# Nanobody design against a Campylobacter pinnipediorum autotransporter

The target is an autotransporter outer membrane beta-barrel domain-containing protein from Campylobacter pinnipediorum.

Target sequence, possibly a single domain: KTKNKLDRMSNNAKFNSTFADIAVDYGYVFQADEDTFVKPIVGLNYSYIKNNEFSERGGLLPIKSDSVTSKSLVAKAGIELRKYVANSNFFYITPAVERELYKQIDDSKINFIGSTNKIVFNADKKKKTYATVSTGADFKLSEALRLNINFGAKTRSKEKYYNGNIGLKYSF

Starting nanobody, numbered sequentially: QVQLQESGGGLVQPGGSLRLSCAASGTDFSLEYAGWYRQAPGKERELVASILEYDQLNYAESVEGRFTISRDNVKNTLYLQMNSLKPEDTAMYYCRDYPSQSWGQGTQVTVSS

Co-folded model of the target and the binder:
């Protein structure tokens, strides 16, 4: 794989990230029928992310990137619908709305090593509102083991985000 | 498989008290979603009291202030303390575990007029 020297002149960098996330939710359960429950939910979520500064080594035009910190406070309101079926299995769907109440996102600032000129990539600082839905199923596999499958979608104007999760819970 | 067995019913004079028990076997009562129902002859089965998520308690208006629902996670038992009983409380009382969709066999409460 030695077709030319430019393929071998790669840039290398090491970087670190720090995360913190705190969420508080409140819900009140109403019984719609014998096996169906409706739970209005409100909540707050604070998130903190810091990507430390880094400098590239090697390569043709190495760069330095300043540290970037992102903080946000998000409120949510939604309604969970949960239906139990045989053997304590249940399905759920939770439509909700999320609103960014506070948002601080640093712009990205980079410079080529050996230069004092910085290039600034501005972060989107507008507070946004999203419509979301989460849905899934929870299955009892044994007296001590449950399987959860969850899907989520989050949208506003031309933005769409999707996620899926599978989890196992063992209780002893 | 959850099996539920009610006990504690009987004949009592108006103003008296009874304590019903519902013992669960085969699987722990979750105690997040369980309740007591009653059915008088010729009437529909009605909710009397329930314990929902995070010990959220609900009572029928006709029994609020007189009945208290509770549970014991160690004994896997749901209780209904019934005070100041009235002839209108006469019914067969059933416990329900919502996640398993199980009912007990019932225990008769009779309040003599």
């Amino acid at each position: 794989k030695t077709k030319n020297k430019l393929d071998r002149m790669s840039n290398n960098a090491k970087f670190n990230s720090t995360f913190a996330d705190i969420a508080v939710d409140y819900g009140y359960v109403f019984q719609a029928d014998e096996d169906t429950f409706v739970k209005p939910i409100v909540g707050l979520n604070y998130s903190y992310i810091k990507n430390n500064e880094f400098s590239e080594r090697g390569g043709l035009l190495p760069i330095k990137s300043d540290s970037v910190t992102s903080k946000s406070l998000v409120a949510k309101a939604g309604i969970e619908l949960r239906k139990y079926v045989a053997n304590s299995n249940f399905f759920y769907i939770t439509p909700a709305v999320e609103r960014e109440l506070y948002k601080q996102i640093d712009d990205s600032k980079i410079n080529f090593i050996g230069s004092t000129n910085k290039i600034v990539f501005n972060a989107d600082k507008k507070k946004k509102t999203y419509a979301t839905v989460s849905t899934g199923a929870d299955f009892k596999l044994s007296e001590a083991l449950r399987l959860n499958i969850n899907f989520g979608a989050k949208t506003r104007s031309k933005e769409k985000y999707y996620n899926g999760n599978i989890g196992l819970k063992y209780s002893f | 498989q959850v099996q539920l067995q009610e006990s504690g019913g009987g004949l009592v004079q108006p103003g008296g008290s009874l304590r019903l028990s519902c013992a669960a076997s085969g699987t722990d009562f979750s105690l997040e979603y369980a309740g007591w129902y009653r059915q008088a002859p010729g009437k529909e089965r009605e909710l009397v009291a329930s314990i929902l998520e995070y010990d959220q308690l609900n009572y029928a208006e006709s029994v609020e202030g007189r009945f208290t629902i509770s549970r014991d996670n160690v004994k896997n038992t749901l209780y209904l303390q019934m005070n100041s009983l009235k002839p209108e409380d006469t019914a067969m009382y059933y416990c329900r575990d919502y996640p398993s969709q199980s009912w007990g066999q019932g225990t008769q409460v009779t309040v003599s007029s």

All structures and binding effects here are computed rather than measured, and may be mistaken.

## R96D

The first variant reverses the charge of Arg96 in the binder's CDR3, which forms a salt bridge with target Glu34. Predicted binding is weaker, so the starting design remains the parent. The variant cannot be placed reliably on the target, probably because aspartate turns an attraction into a repulsion.

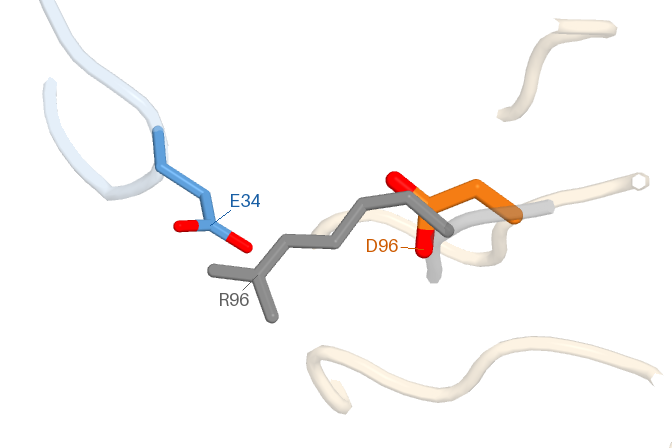
R96D beside target Glu34, with the old side chain gray, the new one orange and target residues blue. Here and below, any dashes link polar atoms that lie close in one sampled model; only those that persist from model to model count as bonds in the text.

## Q56F

Gln56 in CDR2 rests against target Tyr28 and Val29 and hydrogen-bonds to the Val29 backbone. With phenylalanine here, the variant ranks worse and is set aside. Its binding position is uncertain, but a likely cost is the hydrogen bond, which a phenyl ring cannot supply.

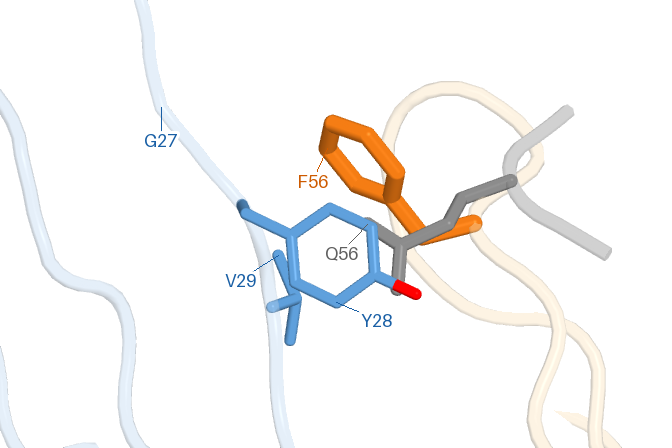
Q56F with target Gly27, Tyr28 and Val29.

## Y98L and Q101I

Two CDR3 residues become aliphatic. Tyr98 contacts target Gln31 and Phe37, hydrogen-bonding to the former, while Gln101 touches target Val85 and hydrogen-bonds to Asp35 and the Tyr84 backbone. The pair is predicted to impair binding and is dropped. No dependable pose emerges. Losing polar groups may be responsible, though neither replacement can be blamed individually.

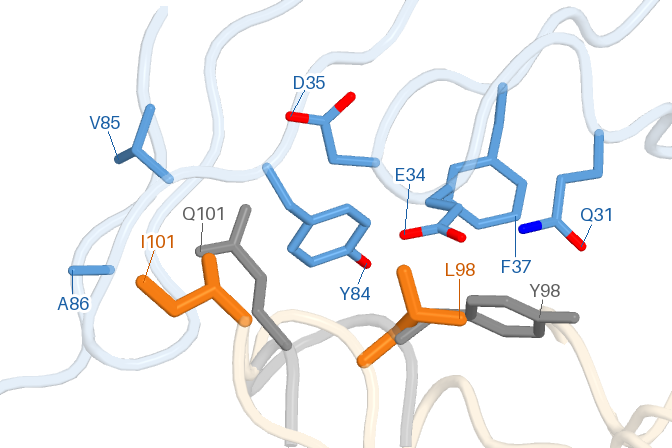
Y98L and Q101I among target residues including Gln31, Asp35, Phe37 and Tyr84.

## L52F

Leu52 in CDR2 lies against target Val29 and Phe37. Replacing it with phenylalanine is predicted to strengthen binding greatly, and this variant becomes the parent.

The ring keeps both partners, and binder Tyr33 and Glu53 now also reach Val29, although Gln101 loses its hydrogen bond to target Asp35. A larger, flat side chain plausibly covers this hydrophobic patch of the target's strands more fully.

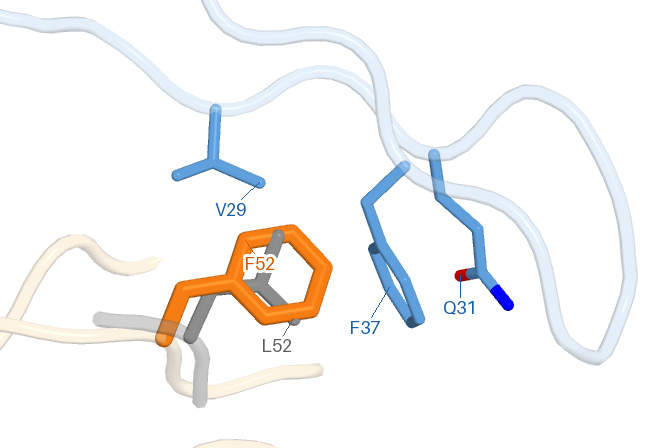
L52F with target Val29, Gln31 and Phe37.

## T27V

Thr27 in CDR1 hydrogen-bonds through its backbone to target Glu143. Valine, similar in shape but lacking the hydroxyl, ranks about the same and is not adopted. It leans against Glu143 without the hydrogen bond, suggesting that this bond matters little.

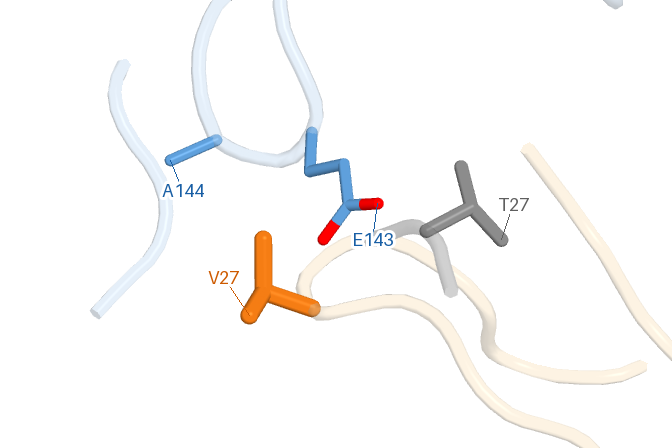
T27V near target Glu143 and Ala144, with the old binder superimposed on the new pose.

## G26P and P99D

Proline replaces Gly26 in CDR1, which grazes target Glu143, and aspartate replaces Pro99 in CDR3, which contacts target Tyr84 and Ser88 and shares a backbone hydrogen bond with the latter. Predicted binding is much weaker, and the parent stands. The variant has no reliable pose. Stiffening CDR1, or trading a rigid, nonpolar CDR3 contact for a charge, could each account for this.

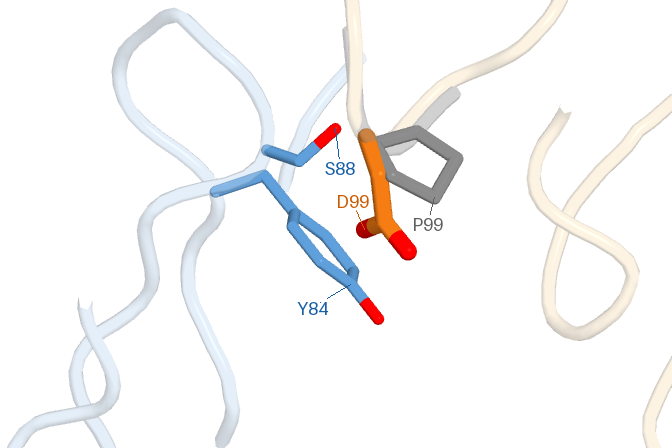
P99D near target Tyr84 and Ser88, with the variant superimposed on the parent's pose.

## G26H

Binder Gly26, at the fringe of target Glu143, now changes alone to histidine. The ranking is essentially unchanged, so glycine stays. Histidine finds no lasting partner on the target, which may explain why its bulk is tolerated.

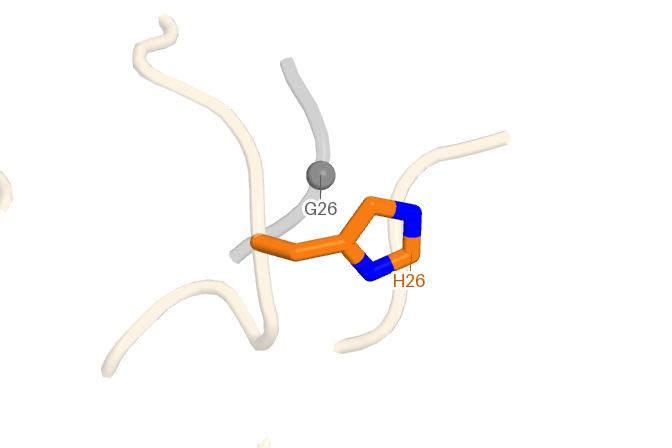
G26H, with no target residue close enough to draw.

## L31F and Q101K

Phenylalanine replaces Leu31 in CDR1, which has no consistent target contact, and lysine replaces Gln101, which hydrogen-bonds to the target's Tyr84 backbone. Together they are predicted to improve binding, and both carry forward.

Lys101 lies along target Asp35 and Val85 and forms a salt bridge with Asp35, while Phe31 remains unengaged. The new charge pair is an appealing explanation, but neither replacement is tested alone.

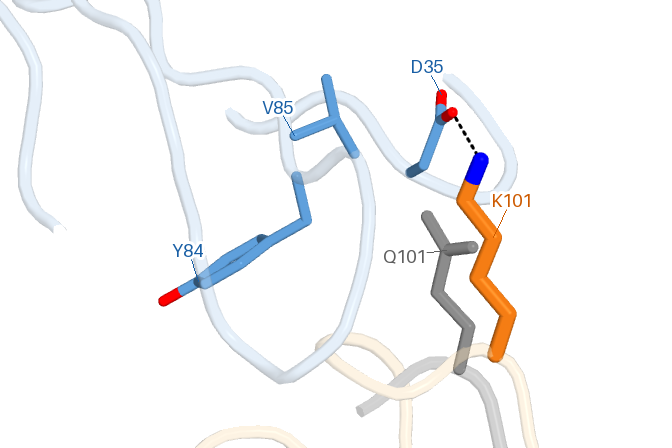
Q101K with target Asp35, Tyr84 and Val85.

## D28R and K101Y

Asp28 in CDR1, which touches target Glu143, becomes arginine, and Lys101, paired with target Asp35, becomes tyrosine. Predicted binding holds about level, and the parent is retained.

Arg28 contacts target Ser171 and Phe172 and hydrogen-bonds to their backbones. Tyr101 hydrogen-bonds to target Asp35 and the Tyr84 backbone and touches Val85 and Ala86, while binder Phe52 reaches target Gln31. These additions may only offset the lost salt bridge.

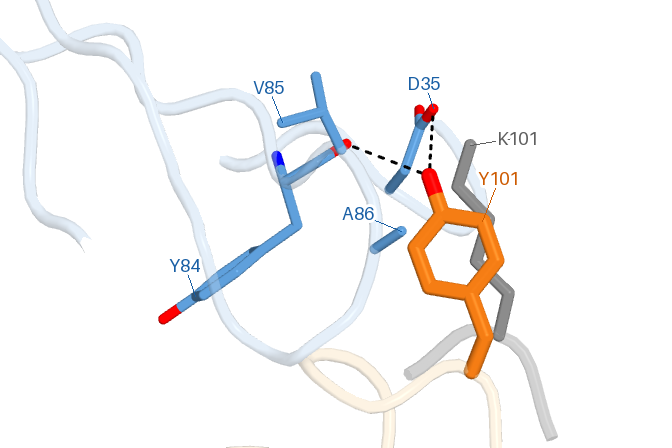
K101Y with target Asp35, Tyr84, Val85 and Ala86.

## Q56F on the current parent

Phenylalanine again replaces binder Gln56, which still contacts target Tyr28 and Val29 and bonds to the Val29 backbone. The variant ranks far worse and is discarded.

The ring lies against target Gly27, Tyr28 and Val29 without that hydrogen bond. Binder Glu53 loses touch with Val29, while Phe52 gains target Gln31. Both tests suggest that nonpolar contact here cannot substitute for glutamine's bond to the strand.

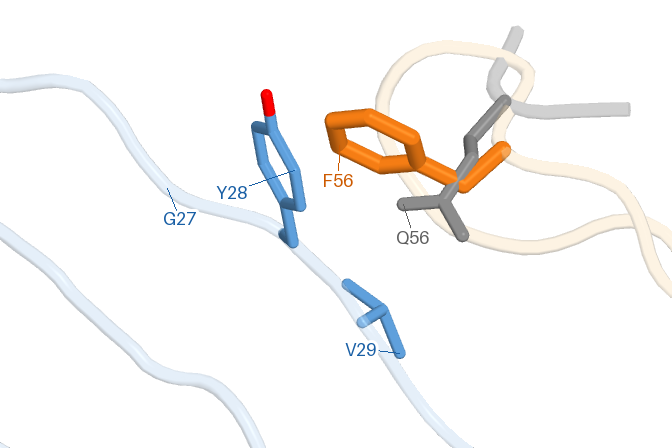
Q56F in the current parent, beside target Gly27, Tyr28 and Val29.

## S30G

Ser30 in CDR1 makes no persistent contact with the target. With glycine in its place, predicted binding is stronger, and the variant becomes the parent.

Gly30 makes none either, but its neighbours gain contacts. The Gly26 backbone hydrogen-bonds to target Lys140, Asp28 pairs backbone to backbone with target Glu143, and Phe29 meets target Ala144. Glycine's conformational freedom probably lets the loop settle against the target.

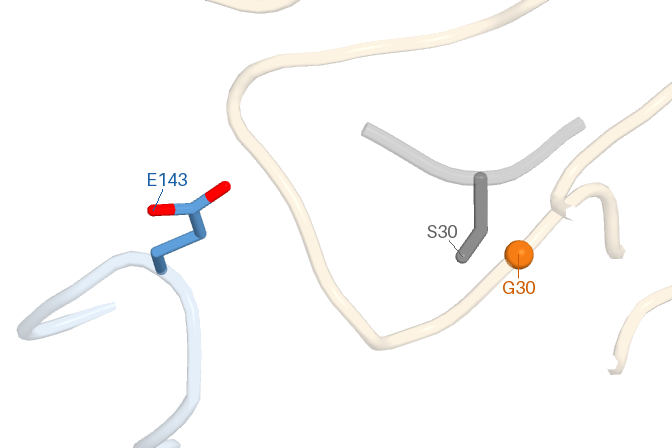
S30G with target Glu143.

## L57T

Leu57 in CDR2 has no stable partner on the target. The smaller, more polar threonine leaves the ranking about where it was and is not kept. It is equally unengaged, consistent with a position outside the interface.

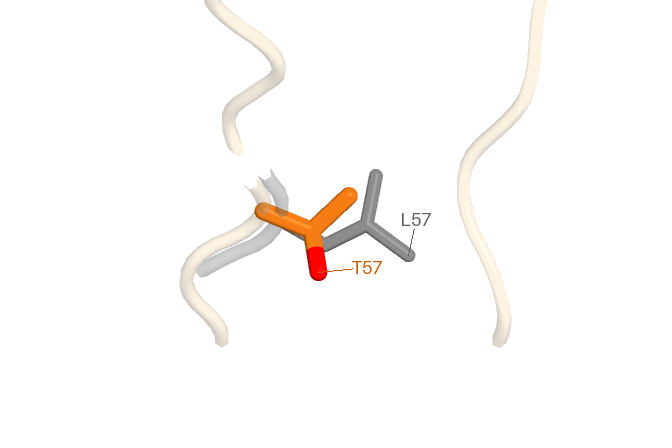
L57T, with no target residue near enough to show.

## G26R and R96L

Arginine replaces binder Gly26, whose backbone bonds to target Lys140, and leucine replaces Arg96, the partner of target Glu34. This combination is predicted to weaken binding, leaving the parent in place.

Arg26 forms a salt bridge with target Glu143, but Leu96 holds no contact. Binder Asp28 loses its backbone bond to Glu143, and Phe29 parts from target Ala144 and Leu145. The missing Glu34 bridge, the disturbed CDR1 or both may outweigh the new charge pair.

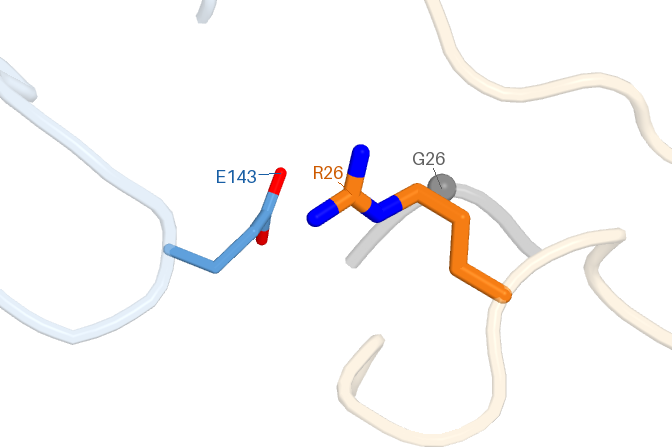
G26R near target Glu143, with the old binder superimposed on the new pose.

## T27R

Binder Thr27 now only brushes target Lys140 and Glu143. The arginine variant ranks worse, so threonine stays. Arg27 skims Glu143 without a salt bridge. Binder Asn58 gains a hydrogen bond to target Tyr28, but Gly26 loses its bond to Lys140 and Phe29 leaves target Lys169. The long, charged side chain may unsettle CDR1 in a way that compact valine does not.

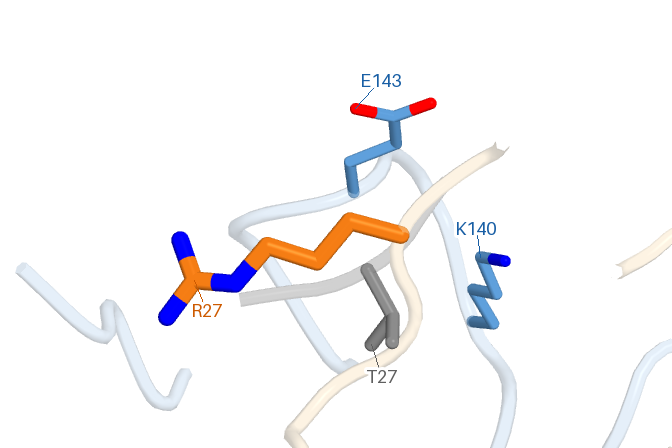
T27R with target Lys140 and Glu143.

## F52H and E53D

In CDR2, histidine replaces Phe52, which covers target Val29 and Phe37, and aspartate replaces Glu53, which touches Val29 and forms a salt bridge with target Lys39. Predicted binding is far weaker, and neither is kept. No trustworthy pose results. Histidine may be too polar for the patch, or aspartate too short to reach Lys39.

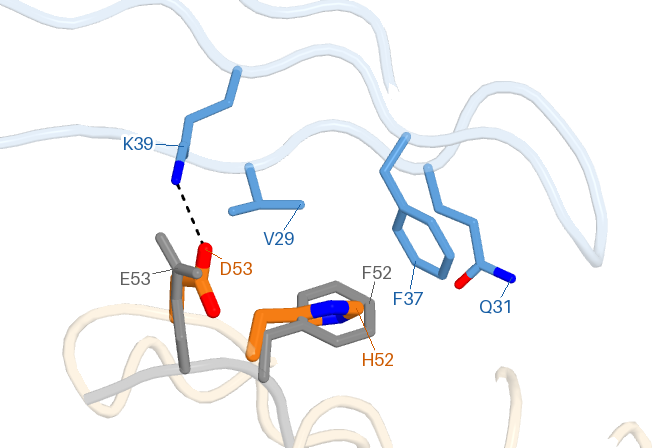
F52H and E53D with target Val29, Gln31, Phe37 and Lys39.

## L31F, L52F, Q101K and S30G together

The best design carries S30G, L31F, L52F and Q101K. It ranks far better than the start, and its interface is predicted with moderate confidence.

Final sequence: QVQLQESGGGLVQPGGSLRLSCAASGTDFGFEYAGWYRQAPGKERELVASIFEYDQLNYAESVEGRFTISRDNVKNTLYLQMNSLKPEDTAMYYCRDYPSKSWGQGTQVTVSS

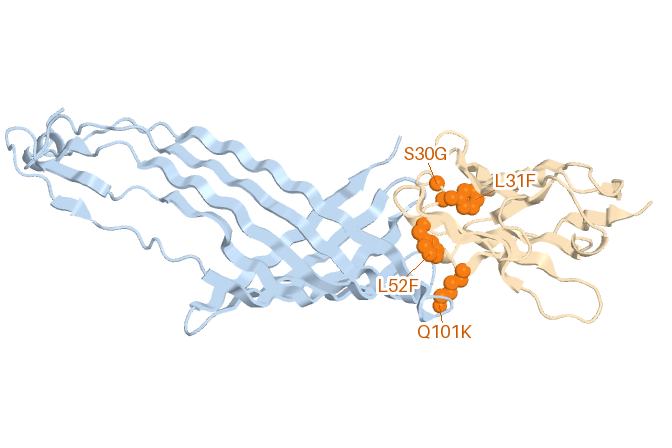
The final complex, with the target pale blue, the binder pale orange and side chains that differ from the start as orange spheres.

The predictions favor aromatic cover for target Val29 and Phe37, with phenylalanine at binder position 52 joined by Tyr33 and Tyr98. Around this patch they favor polar partners: Gln56 for the target's Val29 backbone and Arg96 for its Glu34. Paired replacements give less direct support for Glu53 opposite target Lys39, Pro99 against Tyr84 and Ser88, and a residue at 101, such as lysine, that can bond to Asp35.

In CDR1, they favor glycine at 30 and a compact residue at 27, with the loop's backbone bonding to target Lys140 and Glu143 and with Phe29 resting against target residues 143 to 146, Lys169 and Ser171.

They disfavor phenylalanine at 56, aspartate at 96 and arginine at 27. More broadly, new contacts often bring no predicted gain when they cost an existing salt bridge or backbone hydrogen bond.